Designing a minibinder for an archaeal DUF1805 protein

The target is a DUF1805 domain-containing protein from Archaea, and the sequence used may be just one domain of it.

Target sequence: MEETVDLDGKKYTGIRFELGNVPLLILKVKSGYVACSYIDKATAEKLGDIACFVSGVKSYDDMYKAKVKCATQWAEDLGIREGMSVKKALELIDAYQEKP

Starting binder, 93 residues: GIEVTVKTAKELENFLAKLLEKIEELGLKVKEVEADIEEEGDEVVIELEIEFAEKEGELELEVEIRIPKKEMKKHRHKIRPDIRYFMKQVRKQ

Predicted structure:
Amino acid sequence: MEETVDLDGKKYTGIRFELGNVPLLILKVKSGYVACSYIDKATAEKLGDIACFVSGVKSYDDMYKAKVKCATQWAEDLGIREGMSVKKALELIDAYQEKP
Amino acid sequence: GIEVTVKTAKELENFLAKLLEKIEELGLKVKEVEADIEEEGDEVVIELEIEFAEKEGELELEVEIRIPKKEMKKHRHKIRPDIRYFMKQVRKQ
């Protein structure tokens, strides 16, 4: 399901689906997202997504407190790197201005 | 496929705009757009693959664009967003 998620006073679009043994989880902003490892980085990269990925998360809170495991080249253009907090990564993506 | 070498970020922008116009003129539905960007020596190679969703068999357009590595590095903040913008516009077809 798609829902509004309030984390640290900010609102994100959250996607949670009980896909298999663990939930599929995504936190989205206008220009990009953080996703669990069910989402394939190589595919996201080829599609032009500003995306970064985490593993071992079972809730939006877990994801928000996690560290970036890897990111698409497009996300790296914004300064996102492995080990960066998801909170910081989302702030960088949310601040990015795309052409309409 | 199409192969082109450009010298500047502006030439790349102009090529992408012209390519978009040509795709729009075809009037075909676009199924998927992908980009692969890799360094090869002193060049950056941008490979675009555009797949059209039709029953007329497999129709793909492959485009390879080469630009100097130094030009990419200098204008990265424009070039990479321009590529993503191109992909977004093509998907509207």

The site on the target combines helical residues, including K46, L47, Q73, W74 and D77, with loop residues such as I50, E98 and K99. It offers hydrophobic surface alongside charges of both signs, and the binder meets it with its second strand and second helix. Every verdict on binding comes from a predicted interface, so structures and outcomes alike are computed, not measured. Each design is compared with the parent, the best design so far, and its mutations carry forward only if it becomes the new parent.

1. Q: What does R80Y do in the binder's second helix, where arginine hydrogen-bonds to target Q73, lies against W74 and forms a salt bridge with D77? A: The calculation disfavors it. Tyrosine keeps the hydrogen bond and touches all three residues, and binder I83 gains contact with target W74. Here the added packing probably fails to repay the lost charge pair.

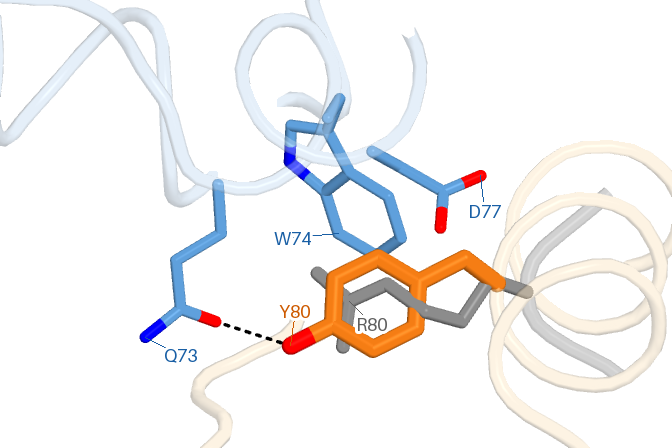
R80Y near target Q73, W74 and D77, with the old side chain gray, the new one orange and target residues blue. Each close-up shows one of several predicted models, with close polar atoms joined by dashes; only those that persist from model to model count as bonds in the text.

2. Q: Binder K88, on the same helix, forms a salt bridge with target E98. What follows from K88E? A: Computed binding goes down. Two negative side chains now sit close together, and their repulsion likely outweighs a new salt bridge between binder E13 and target K99.

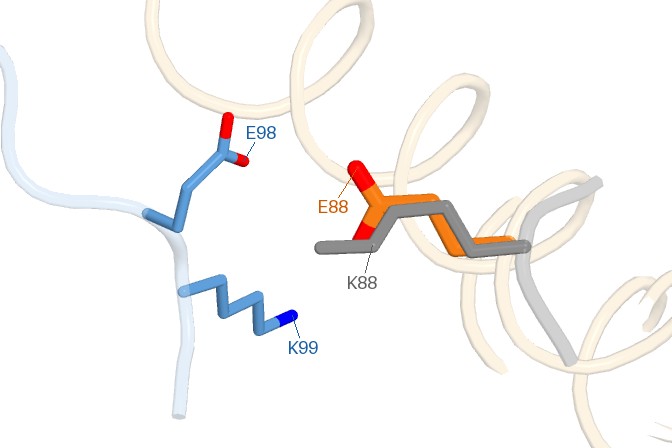
K88E with target E98 and K99.

3. Q: How does Y85F fare, changing a second-helix ring that rests against target K99? A: The modelled interface is about as good as before, and the parent stays. Phenylalanine makes the same contact, suggesting that the tyrosine hydroxyl adds little.

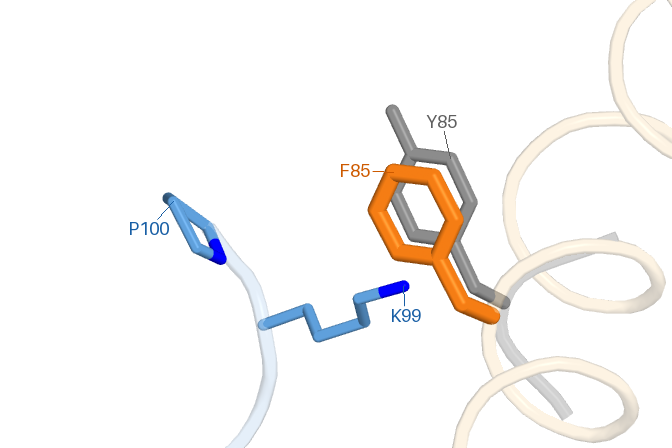
Y85F beside target K99 and P100.

4. Q: What about Y85W, which replaces that same neighbor of target K99 with a larger ring? A: The modelled interface improves, and this design becomes the parent. Tryptophan still lies against K99 and adds a hydrogen bond to the backbone of target P100. Its broad indole ring, which carries an NH donor, plausibly suits both jobs.

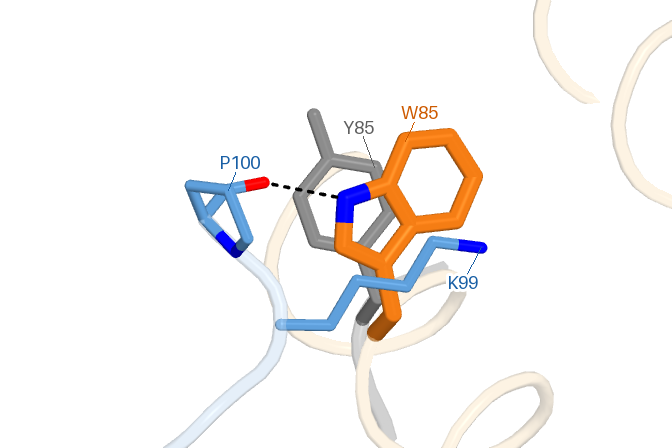
Y85W beside target K99 and P100.

5. Q: Binder V33, in the second strand, grazes target K46 and L47, while R80 engages target Q73, W74 and D77. What does V33I/R80Y do? A: It is disfavored by the calculation. I33 remains marginal, and Y80 keeps the packing but neither the hydrogen bond nor the salt bridge. A new backbone hydrogen bond from binder I37 to target Q73 apparently cannot compensate.

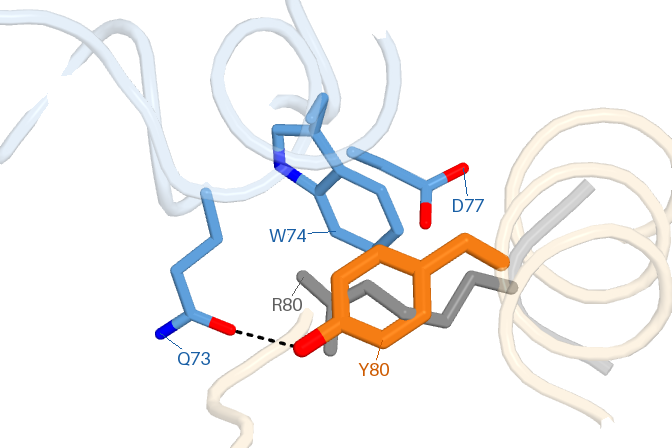
R80Y among target Q73, W74 and D77.

6. Q: E51K/R80Y pairs the same arginine replacement with a third-strand position that has no steady target contact. What is the result? A: The modelled interface deteriorates. K51 stays out of contact, Y80 hydrogen-bonds to target Q73, and binder H77 gains a hydrogen bond to target D77. The missing salt bridge is again a likely cost.

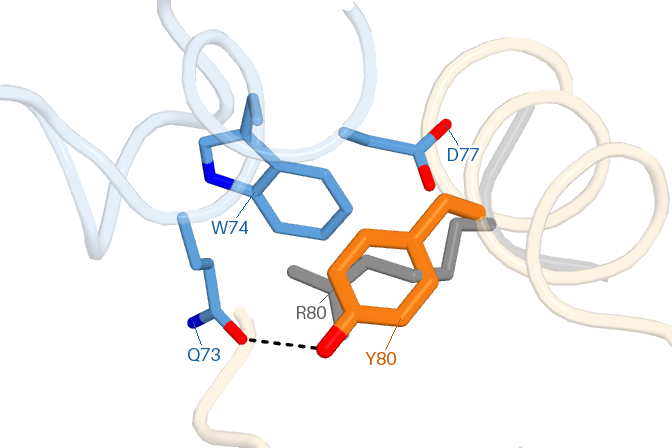
R80Y facing target Q73, W74 and D77.

7. Q: What happens with K31A, at a second-strand position lacking any lasting contact with the target? A: Computed binding is essentially unchanged, so the parent is kept. Alanine makes no contact either, which probably explains the tolerance.

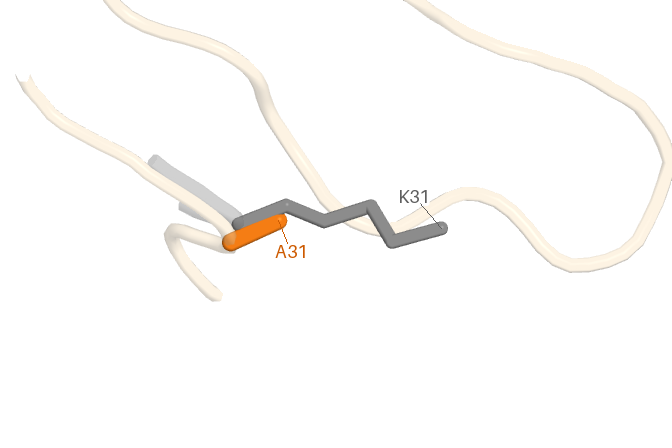
K31A, with no target residue close enough to draw.

8. Q: Binder V33 skims target K46 and L47, second-helix M72 has no steady target contact, and R80 pairs with target D77. How does V33I/M72F/R80Y fare? A: The calculation favors it, making it the new parent. Y80 lies against target Q73, W74 and D77 and hydrogen-bonds to Q73, while binder H77 both touches and hydrogen-bonds to target D77. Only M72F separates this from design 5, so it makes the difference in this background. Since F72 has no steady target contact, it may act by adjusting how the helix sits.

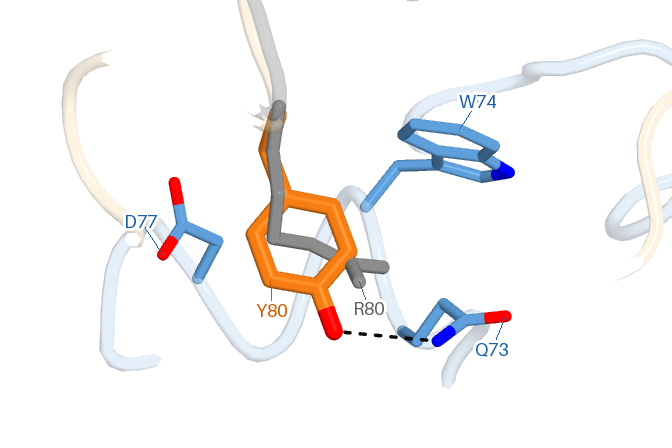
R80Y alongside target Q73, W74 and D77.

9. Q: What does L61M/P81S/W85Y do? Binder L61, in the fourth strand, is off the interface, helical P81 brushes target D77, Y96 and K99, and W85 contacts target K99 and P100. A: Computed binding falls. S81 gains a hydrogen bond to target Y96, but those from position 85 to target P100 and from Y80 to target Q73 disappear. These losses may explain the result, though no mutation is isolated.

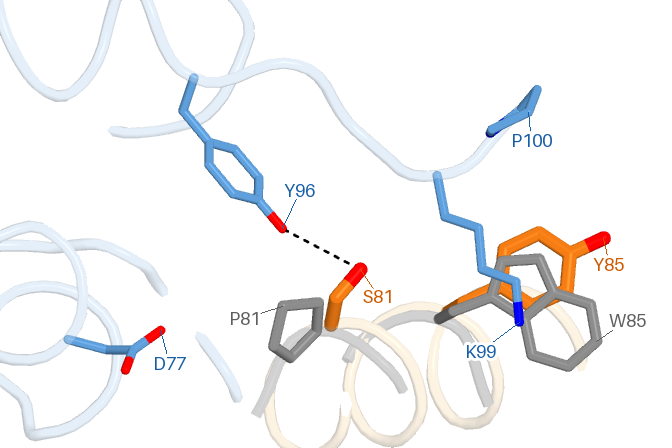
W85Y and P81S with target D77, Y96, K99 and P100.

10. Q: On the binder's second helix, H77 hydrogen-bonds to target D77, D82 pairs with target K99, and M87 rests on target L47 and G48. What comes of H77W/D82A/M87I? A: It is strongly disfavored by the calculation, which cannot place the binder reliably. Disturbing three contacts at once may be too much, but the blame cannot be divided.

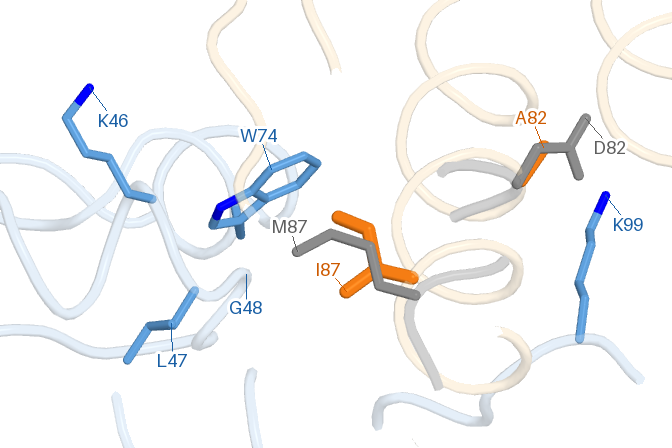
M87I and D82A with target K46, L47, G48, W74 and K99.

11. Q: Binder R84 lies across target I50 and W74, hydrogen-bonds to the G48 backbone and forms a salt bridge with E98. What is the effect of R84L in this helix? A: The modelled interface gets worse. Leucine touches G48, I50 and W74 but makes neither polar link, suggesting that hydrophobic contact alone cannot replace arginine's reach and polar tip.

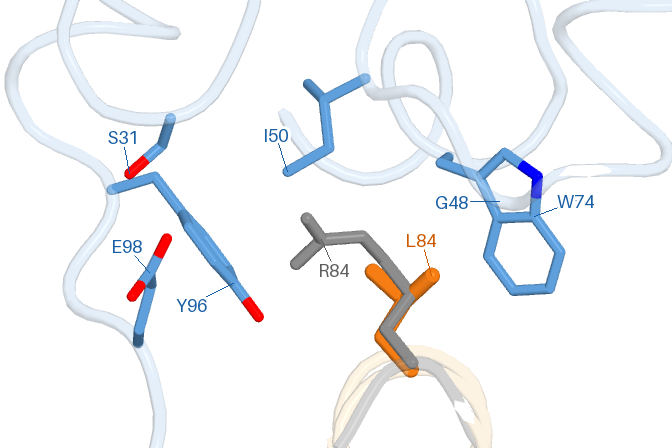
R84L with target residues including G48, I50, W74 and E98.

12. Q: What about D82A/W85R, which changes the binder's salt-bridge partner for target K99 and the ring contacting K99 and P100? A: Computed binding drops sharply. A82 loses contact, and R85 touches K99 without bonding to P100, while several hydrogen bonds elsewhere rearrange. Removing an acid and adding a positive charge beside the target lysine probably makes the local electrostatics unfavorable.

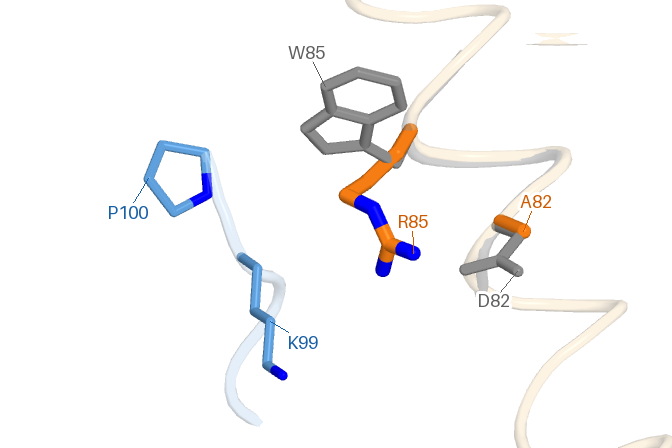
W85R and D82A near target K99 and P100.

13. Q: Binder A17, in the first helix, has no regular partner on the target. What does A17E do? A: The calculation has no real preference, and the parent stays. E17 makes no contact either. Binder R84 loses its salt bridge with target E98, which hints that this pair is not the whole of that arginine's value.

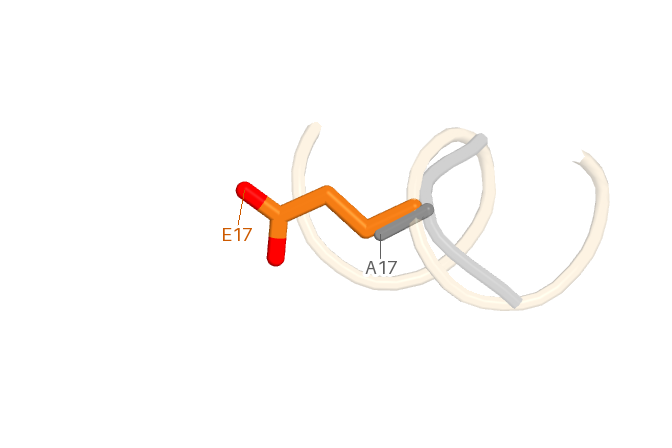
A17E, with no target residue near enough to show.

14. Q: How does K18R fare, at the next first-helix position, also off the interface? A: Computed binding holds about level, and the mutation is not kept. Arginine preserves the charge and likewise finds no target partner, so little change would be expected.

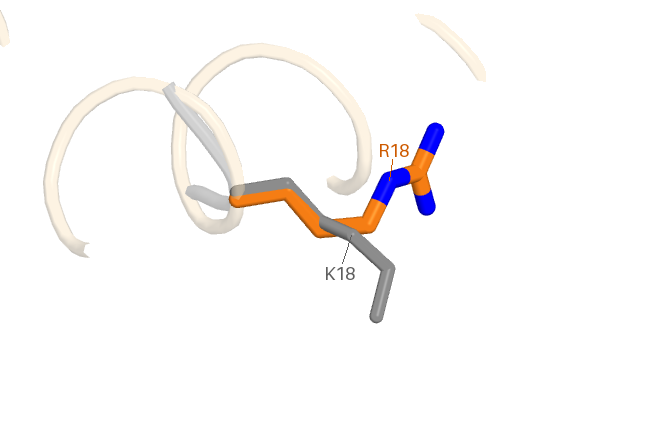
K18R, with no target residue within drawing range.

15. Q: Binder A17 is out of contact, I33 grazes target K46 and L47, and W85 engages target K99 and P100. What follows from A17E/I33V/W85Y? A: The modelled interface deteriorates. Y85 lacks the P100 hydrogen bond, and binder R84 trades its bond to target G48 for one to Y96. Losing tryptophan is a plausible cause, in line with design 4, although the other mutations may contribute.

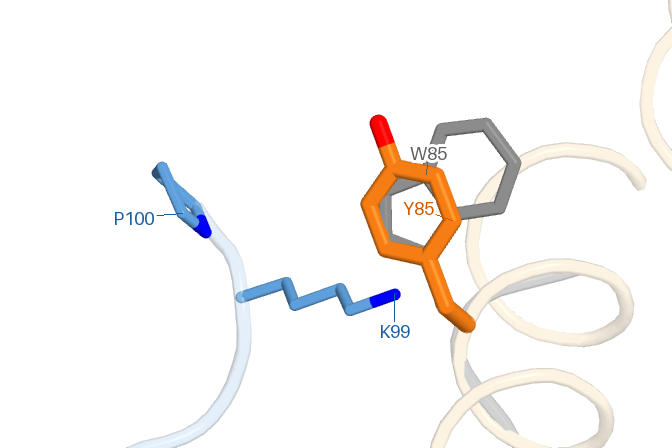
W85Y next to target K99 and P100.

16. Q: Near the end of the binder's second helix, K88 pairs with target E98 and R91 hydrogen-bonds to the backbone of target L47. What does K88I/R91W do? A: Computed binding goes down steeply. I88 loses the salt bridge, while W91 lies on target K46 and L47 and bonds to the K46 backbone. Binder E32 and E34 gain salt bridges to K46, but the A35 backbone bond and the packing of D36 and I37 vanish. The binder seems to shift at the expense of its strand's fit.

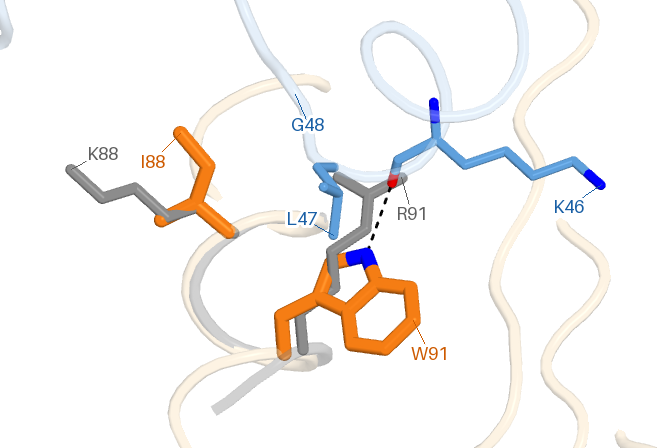
R91W and K88I near target K46, L47 and G48, with the old binder laid onto the new pose.

17. Q: Binder A35, in the second strand, bonds backbone to backbone with target K46, W85 contacts target K99 and P100, and R91 bonds to target L47. How does A35W/W85E/R91I fare? A: The calculation heavily disfavors it and finds no dependable binding arrangement. Bulk at position 35 could crowd the strand, and the other mutations remove hydrogen-bond donors, but their effects cannot be separated.

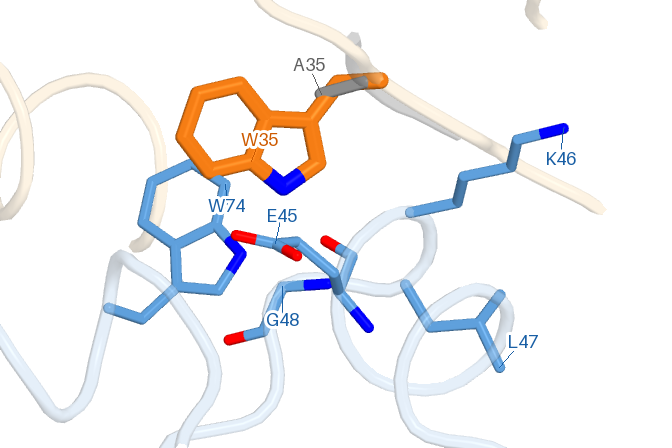
A35W near target E45, K46, L47, G48 and W74, with the variant laid onto the earlier design's pose.

18. Q: What comes of A35L/R76P, changing that same partner of target K46 and a second-helix arginine that only brushes target D77? A: The modelled interface deteriorates severely, leaving the binder's placement uncertain. Leucine may be too large for the close backbone approach, and proline may distort the helix. Either or both could be responsible.

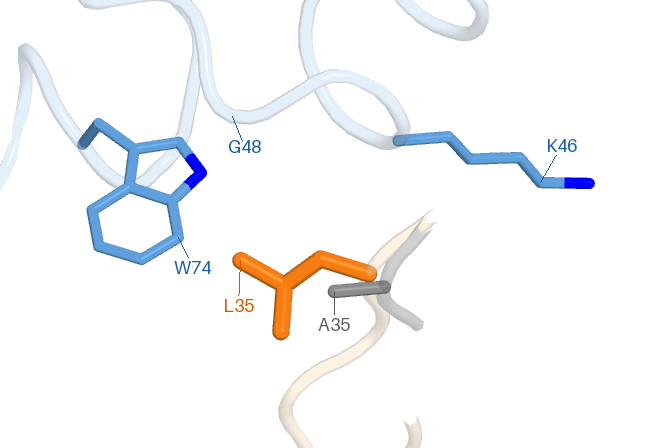
A35L with target K46, G48 and W74.

19. Q: Binder D36, in the second strand, leans on target K46, and R76 lightly touches target D77. What is the effect of D36R/R76N? A: Computed binding goes up, and this design becomes the parent. R36 has no steady target contact, while N76 hydrogen-bonds to D77. The shorter amide may be better positioned for that bond, though neither mutation is tested alone.

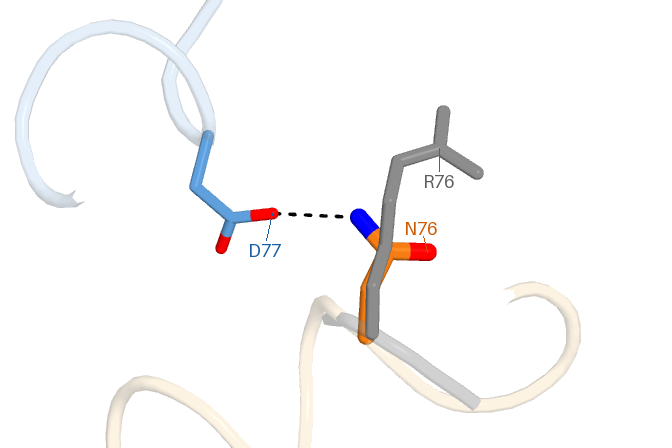
R76N beside target D77.

Design 19 is the best overall. It carries V33I/D36R/M72F/R76N/R80Y/Y85W, and its confidently predicted interface is strongly favored over that of the starting binder.

Final sequence: GIEVTVKTAKELENFLAKLLEKIEELGLKVKEIEARIEEEGDEVVIELEIEFAEKEGELELEVEIRIPKKEFKKHNHKIYPDIRWFMKQVRKQ

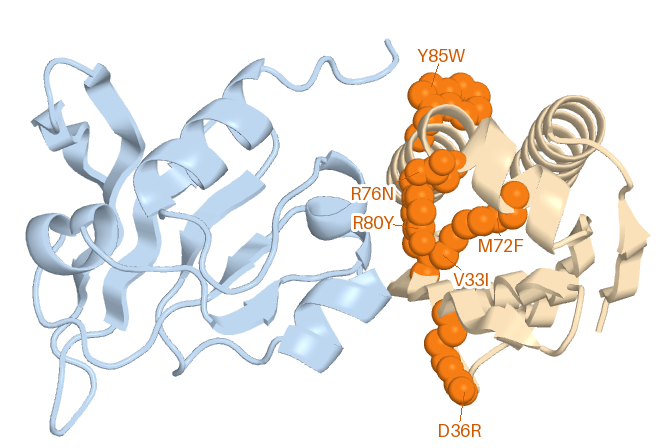
The final complex, with the target pale blue, the binder pale orange and side chains that differ from the start as orange spheres.

What does this target want from a binder? The predictions favor a strand that approaches target K46 closely, with a small residue at binder position 35 making the backbone hydrogen bond and hydrophobic I37 against target W74. Along the binder's helix, they favor nonpolar I83 and M87 over target W74 and L47, and arginines at 84 and 91 reaching the target's I50 and W74 patch and L47 backbone. Target K99 is best met by an acid at binder position 82 and tryptophan at 85, which also bonds to target P100. Around target D77, the favored binder has polar N76 and H77, with tyrosine at 80 coming out ahead only in designs that also carry F72.

The predictions argue against an acid at binder position 88, near target E98, and against leucine at 84. With less certainty, since the mutations come in groups, they also discourage bulk at 35, proline at 76, hydrophobic replacements for R91, and removing the acid at 82 while placing a positive charge beside target K99.